Nanobody variants against ribosomal protein uL24

The starting design is a 118-residue nanobody that sits with its CDR1 and CDR2 loops against the strands and loops of uL24, a protein of the bacterial large ribosomal subunit. Every structure and binding effect described here is computed rather than measured.

Target sequence: MGARLKRNDKVVVLRGRDRGATGDVLRVLEGGRVIVSGVNLVKRHQSGQRFTESGIIEREAPIDASNVMLVDPKTDKPTRVRSGRDKDDKRVRIAAKSGSVLD

Starting design: EVQLVESGGGLVQPGGSLRLSCAASGFSLGLHFMSWVRQAPGKGLEWIGRINALGDTDYNPSLKSLVTISRDNSKNTLYLQMNSLRAEDTATYYCARDYGYKYIFEYWGQGTTVTVSS

Predicted starting complex, target first:
Amino acid sequence: MGARLKRNDKVVVLRGRDRGATGDVLRVLEGGRVIVSGVNLVKRHQSGQRFTESGIIEREAPIDASNVMLVDPKTDKPTRVRSGRDKDDKRVRIAAKSGSVLD
Amino acid sequence: EVQLVESGGGLVQPGGSLRLSCAASGFSLGLHFMSWVRQAPGKGLEWIGRINALGDTDYNPSLKSLVTISRDNSKNTLYLQMNSLRAEDTATYYCARDYGYKYIFEYWGQGTTVTVSS
């Protein structure tokens, strides 16, 4: 496994109904899953909902991190990620194609 | 502010080709579903196709053999290549930012007019 996804990474969905959609990582979960803004929305009935509608709301459900790819903020294109070190010998993530430091 | 500006329209002979451009500002075009739509005089909107952040394209089946959608993220510009044009392709052509996978057009430009006539 290369560099892990982090909160606030922009990602694009590679598979499933949301393929091609982008969003920000809201949360990184144990077991290699993530919650991504606007992705994998599921409907829930909420008792006591005070809106004028039926009380159905949509919430992001977890998806497997293998189903998303980081979007390089410099090029706005999907990129694989590799580990590297900065001038202070700290671990950083690097976009494989562009060479941009992601941290 | 989001803006979309289409260009490249004009008069073309039947059988000809034309490439339309859509310059986007205020957002990163490559991170959204982007669509081309057209409206012939007196008719409703007709969806042509779209491109997503992975570069996948999806086309109206009746137009698939005649059109190609592409983009250049470094210029924040969407393109529509049209070939083998016919009189029925006369329309105003718009680019639109699609609301993800739901085919909802939140923003579109003023359009560029293509006239196919001998």

Numbering is sequential along each chain and follows no antibody scheme. In the binder's CDR1, S28 hydrogen-bonds to target D76, and F33 lies over target G20 and A21. Binder L31 rests against target K10, T22 and D76, with a backbone hydrogen bond to T22. In CDR2, N52 meets target G20, L54 nestles among target V12, L14, R19 and G20, and D56 forms a salt bridge with target R19. This design is the current lead as the rounds begin.

Round 1. The edit is L54T, at the CDR2 leucine that contacts target V12, L14, R19 and G20. The L54T variant is dropped, as it is predicted to bind worse. It has no reliable pose from which to read contacts. Threonine is shorter and more polar, so it probably covers the hydrophobic V12 and L14 less well.

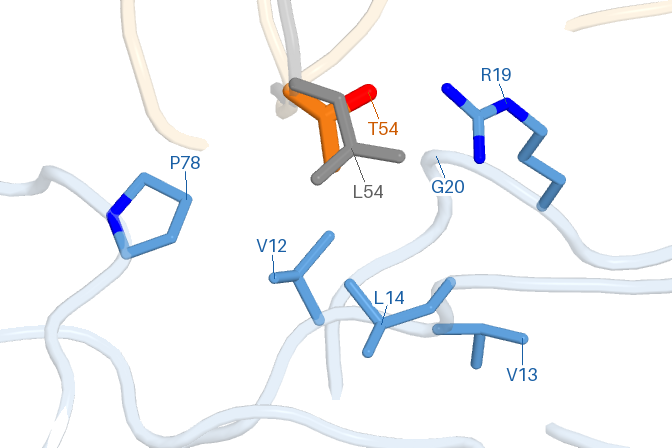
L54T overlaid on the earlier pose near target V12, L14, R19 and G20, with the old side chain gray, the new one orange and target residues blue. Each close-up shows one of several predicted models, with close polar atoms joined by dashes; the text follows the consensus of the predictions, so the two can differ.

Round 2. N52S changes the CDR2 asparagine lying against target G20. With N52S on the binder, predicted affinity falls relative to the current lead. The variant's placement is uncertain, but serine may be too short to reach a glycine, which offers no side chain to meet it.

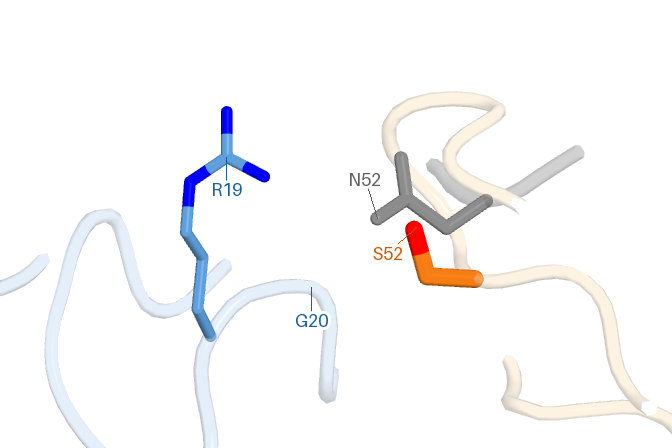
N52S beside target R19 and G20.

Round 3. L54Y puts an aromatic ring in place of the leucine seated among target V12, L14, R19 and G20. Following L54Y, the binder is expected to bind more weakly. No dependable pose emerges. Taken with L54T, this suggests that the site suits leucine's size and nonpolar character better than a smaller or larger side chain bearing a hydroxyl.

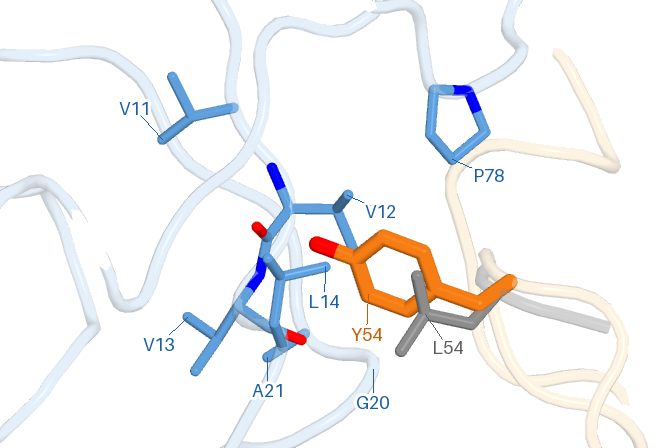
L54Y overlaid on the earlier pose, with target V12, L14, G20 and P78.

Round 4. G30S adds a side chain to a CDR1 glycine that only grazes target D76. Predicted binding after G30S is reduced. The modelled complex is uncertain, and so faint an original contact does not explain the loss. Glycine may allow a loop shape that serine disfavors.

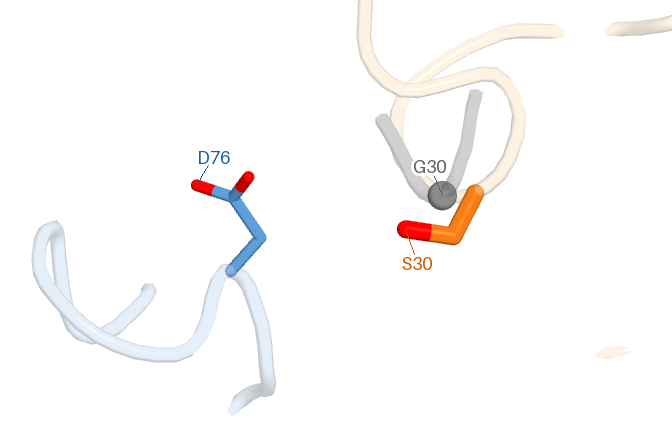
G30S next to target D76.

Round 5. A53F enlarges a CDR2 alanine in light contact with target V12, G20, T22 and P78. In the predictions, A53F appears to compromise binding. The binder cannot be placed with confidence. Alanine already lies close to the target surface, so there may be no room for a ring.

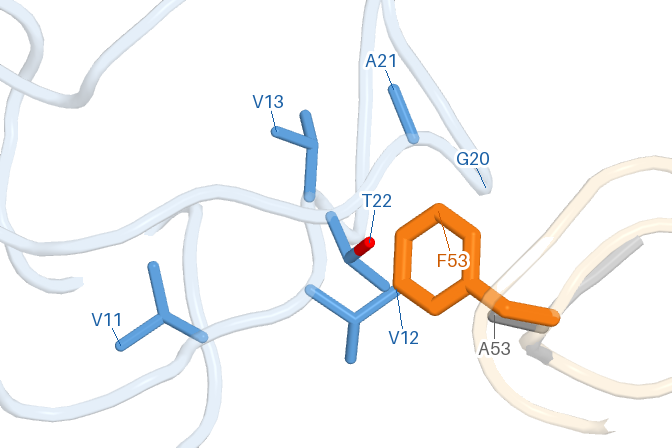
A53F overlaid on the earlier pose, with target V12, G20, A21 and T22.

Round 6. S28G/N52H changes both the serine that hydrogen-bonds to target D76 and the asparagine against target G20. The S28G/N52H variant is predicted to bind worse and is set aside. Its pose is unresolved. Losing the serine hydroxyl or crowding G20 with histidine could each be responsible, and the pair does not separate them.

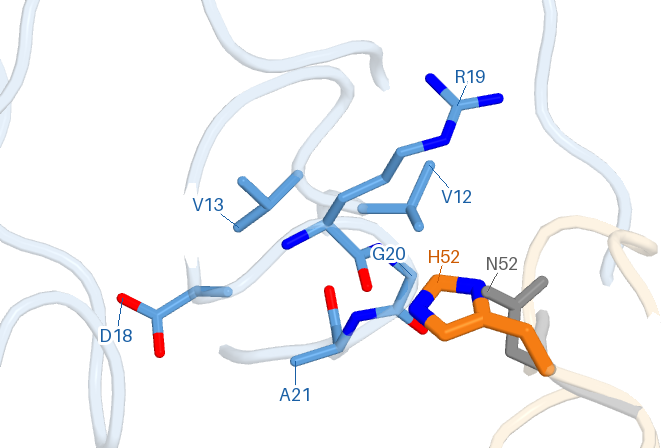
N52H overlaid on the earlier pose, near target D18, R19, G20 and A21.

Round 7. D56E/D98Q alters the CDR2 aspartate paired with target R19 and a CDR3 aspartate that has no lasting target contact. With D56E/D98Q on the binder, computed affinity rises, and this variant becomes the current lead. E56 keeps the salt bridge, while Q98 also makes no steady contact. Glutamate's longer reach may suit the arginine, or removing the charge at 98 may help CDR3 indirectly. Neither edit can be credited alone.

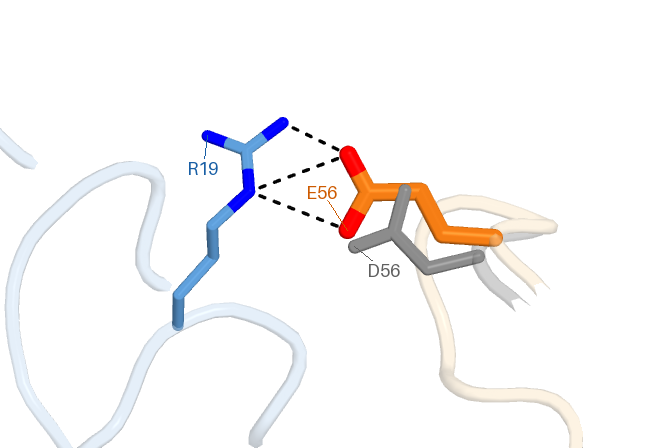
D56E beside target R19.

Round 8. L31N replaces the CDR1 leucine that rests on target K10, T22 and D76 and makes a backbone hydrogen bond to T22. Following L31N, the binder is predicted to bind far more weakly. No trustworthy pose results. Although these target residues are polar, their carbon atoms offer a packing surface, which leucine probably uses much better than an amide can.

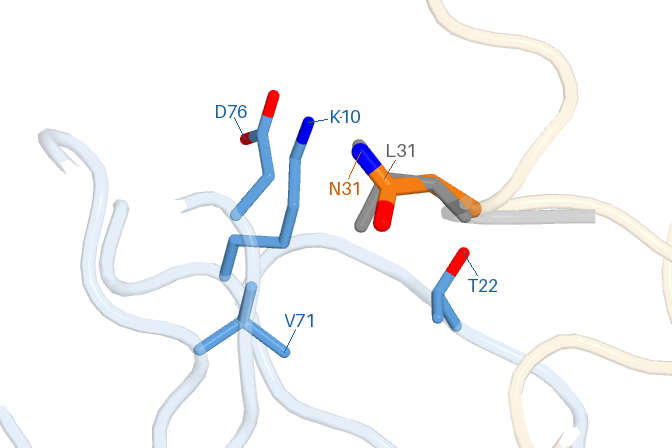
L31N among target K10, T22, V71 and D76.

Round 9. F33T exchanges the CDR1 ring covering target G20 and A21 for threonine. Modelled binding after F33T is reduced. T33 only brushes G20, and binder L31 loses its packing against target T22, although binder Y99 gains contact with target G38. Glycine and alanine leave an exposed stretch of backbone that a broad ring likely covers better than a short branch.

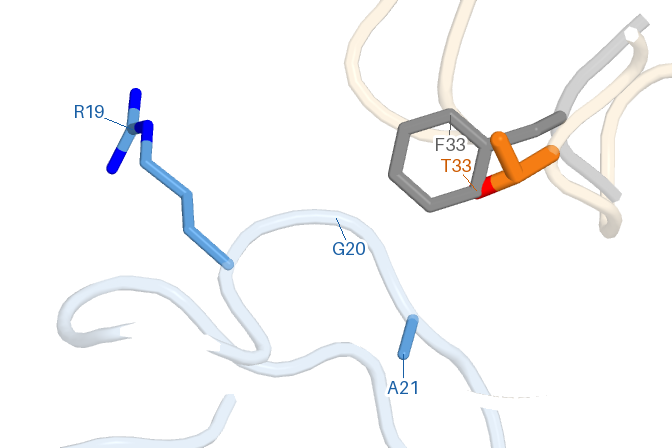
F33T with target R19, G20 and A21.

Round 10. L54I/Y101R changes the leucine on target V12, L14, R19 and G20, along with a CDR3 tyrosine that lies against target R17 and D18 in the current lead. By the calculations, the pair appears to weaken binding. I54 loses L14 but keeps the other contacts. R101 still touches R17 and D18 and forms a salt bridge with D18, but brings its positive charge close to R17. Repulsion, lost hydrophobic contact or both may outweigh the new bridge.

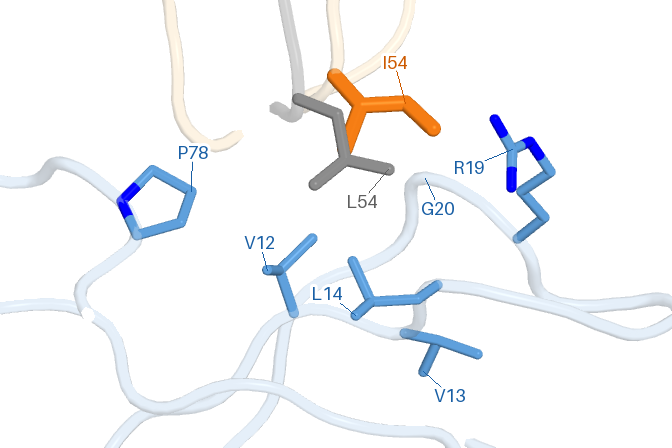
L54I among target V12, L14, R19 and G20.

Round 11. A53Y replaces the alanine whose backbone, in the current lead, hydrogen-bonds to the backbone of target G20. The A53Y variant is dropped, with far worse predicted binding. Its position on the target is uncertain. As with phenylalanine, a likely reason is that a bulky ring prevents the close approach of the two backbones.

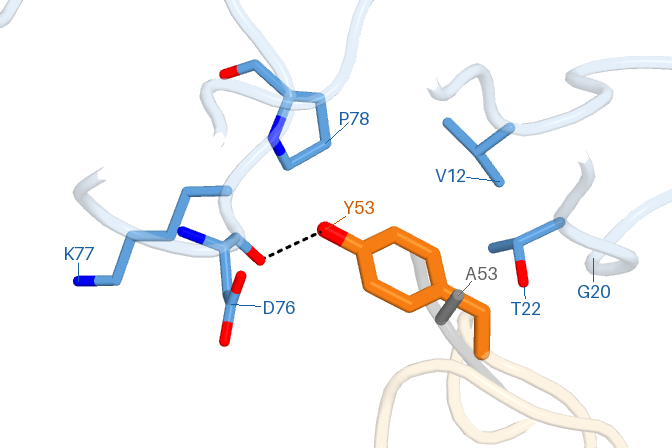
A53Y with target V12, G20, T22 and P78.

Round 12. K102Y changes a CDR3 lysine that makes no consistent contact with the target. With K102Y on the binder, predicted affinity increases, and the edit joins D56E/D98Q in the current lead. The pose shifts. Y102 packs against target R17 and L41 and hydrogen-bonds to R17, D18 and the L41 backbone, while binder Y99 also comes to rest on L41. Tyrosine's combination of ring and hydroxyl probably lets CDR3 engage this partly polar, partly hydrophobic patch.

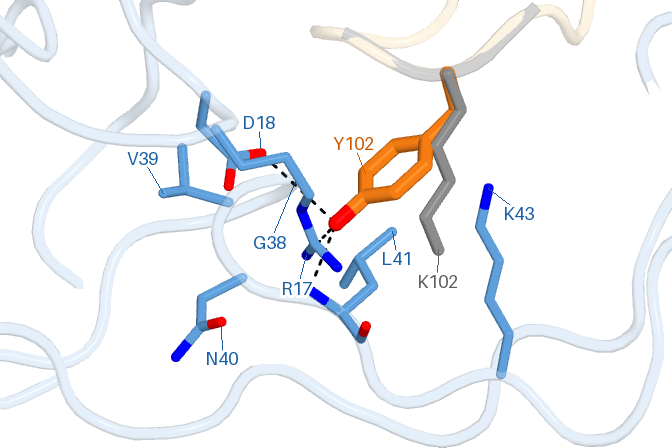
K102Y with the old binder overlaid on the new pose, near target R17, D18, N40 and L41.

Round 13. Y101A trims the CDR3 tyrosine lying against target R17 and D18. Following Y101A, the binder is predicted to bind more strongly, and the edit is carried into the current lead. A101 touches D18 alone, and binder Y102 loses both its hydrogen bond and its packing with R17. These lost contacts do not explain the gain. Possibly a small residue eases crowding beside Y102.

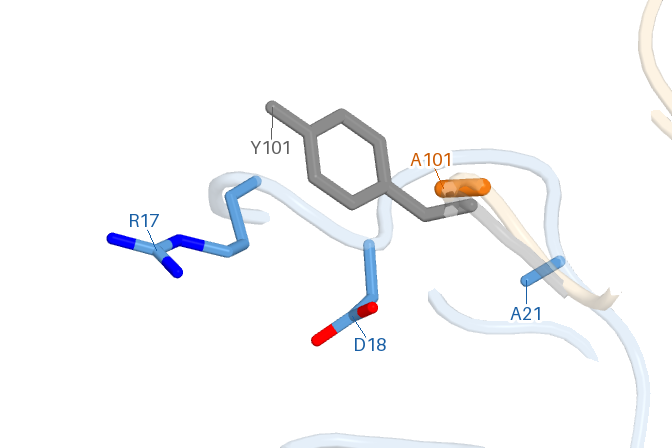
Y101A with target R17, D18 and A21.

Round 14. S28R/N52E puts charges in place of the serine bonded to target D76 and the asparagine on target G20. Computed binding after S28R/N52E is greatly reduced. There is no reliable pose to show whether R28 reaches D76. Arginine may be too bulky, or burying glutamate against G20 may be costly. The latter would fit the sensitivity seen with N52S, but neither edit is tested alone.

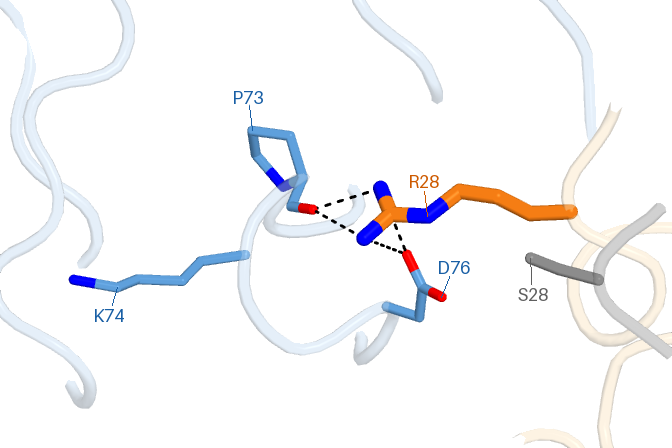
S28R near target P73, K74 and D76.

Round 15. F33V substitutes valine for the ring over target G20 and A21. In the predictions, F33V appears to compromise binding severely. V33 keeps only A21. Binder L31 trades its packing on target T22 for V71, binder L54 loses target L14, and binder A101 gains a backbone hydrogen bond with target G38. Together with F33T, this suggests that hydrophobicity alone is insufficient, and that the ring's breadth also helps seat neighboring contacts.

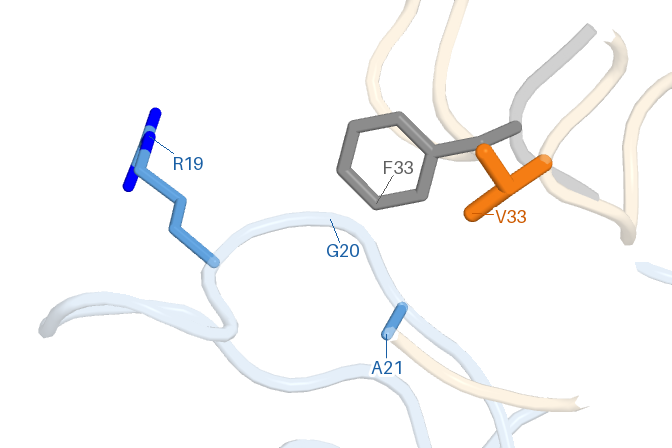
F33V with target R19, G20 and A21.

Round 16. L31G removes the side chain resting on target K10, T22 and D76, at a residue that also makes a backbone hydrogen bond to T22. The L31G variant is predicted to bind far worse and is dropped. G31 retains the hydrogen bond but none of the packing. Alongside L31N, this points to leucine's nonpolar bulk as the important feature, though glycine may also loosen the loop.

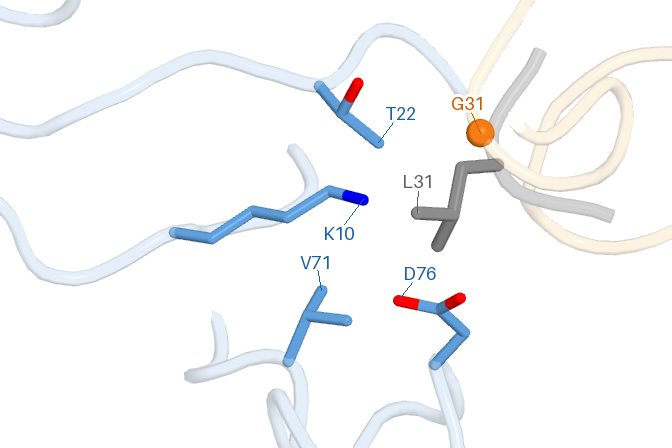
L31G among target K10, T22, V71 and D76.

The highest-ranked variant is D56E/D98Q/Y101A/K102Y. It is predicted to bind far better than the starting design, and its interface is modelled with confidence.

Final design: EVQLVESGGGLVQPGGSLRLSCAASGFSLGLHFMSWVRQAPGKGLEWIGRINALGETDYNPSLKSLVTISRDNSKNTLYLQMNSLRAEDTATYYCARQYGAYYIFEYWGQGTTVTVSS

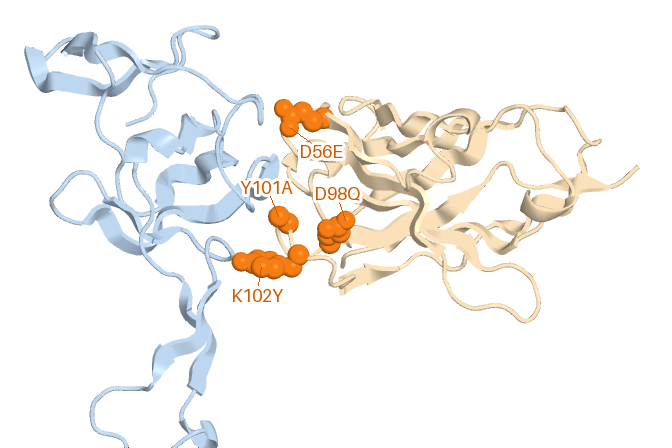
The final complex, with the target pale blue, the binder pale orange and the side chains that differ from the start as orange spheres.

The predictions favor a binder that fits closely around target G20 and its neighbors. On the binder, that means leucine at 31 against target K10, T22 and D76, a broad ring at 33 over G20 and A21, and leucine at 54 reaching V12 and L14. Position 53 does best small, with its backbone bonded to G20, and asparagine at 52 and glycine at 30 outrank the replacements tried. Serine at 28 supplies a hydrogen bond to target D76, though its own contribution is never isolated.

Around that core, the predictions favor tyrosine at binder position 102, which joins Y99 on target L41, and alanine beside it at 101 against target D18. Glutamate at 56, salt-bridged to target R19, is favored as a pair with glutamine at 98.

The edits to avoid, on this computed evidence, are those that shrink binder L31 or F33 or make them polar, put an aromatic ring at 53, or swap L54 for threonine or tyrosine. New charges at 28, 52 and 101 also warrant caution, although they appear only in paired edits.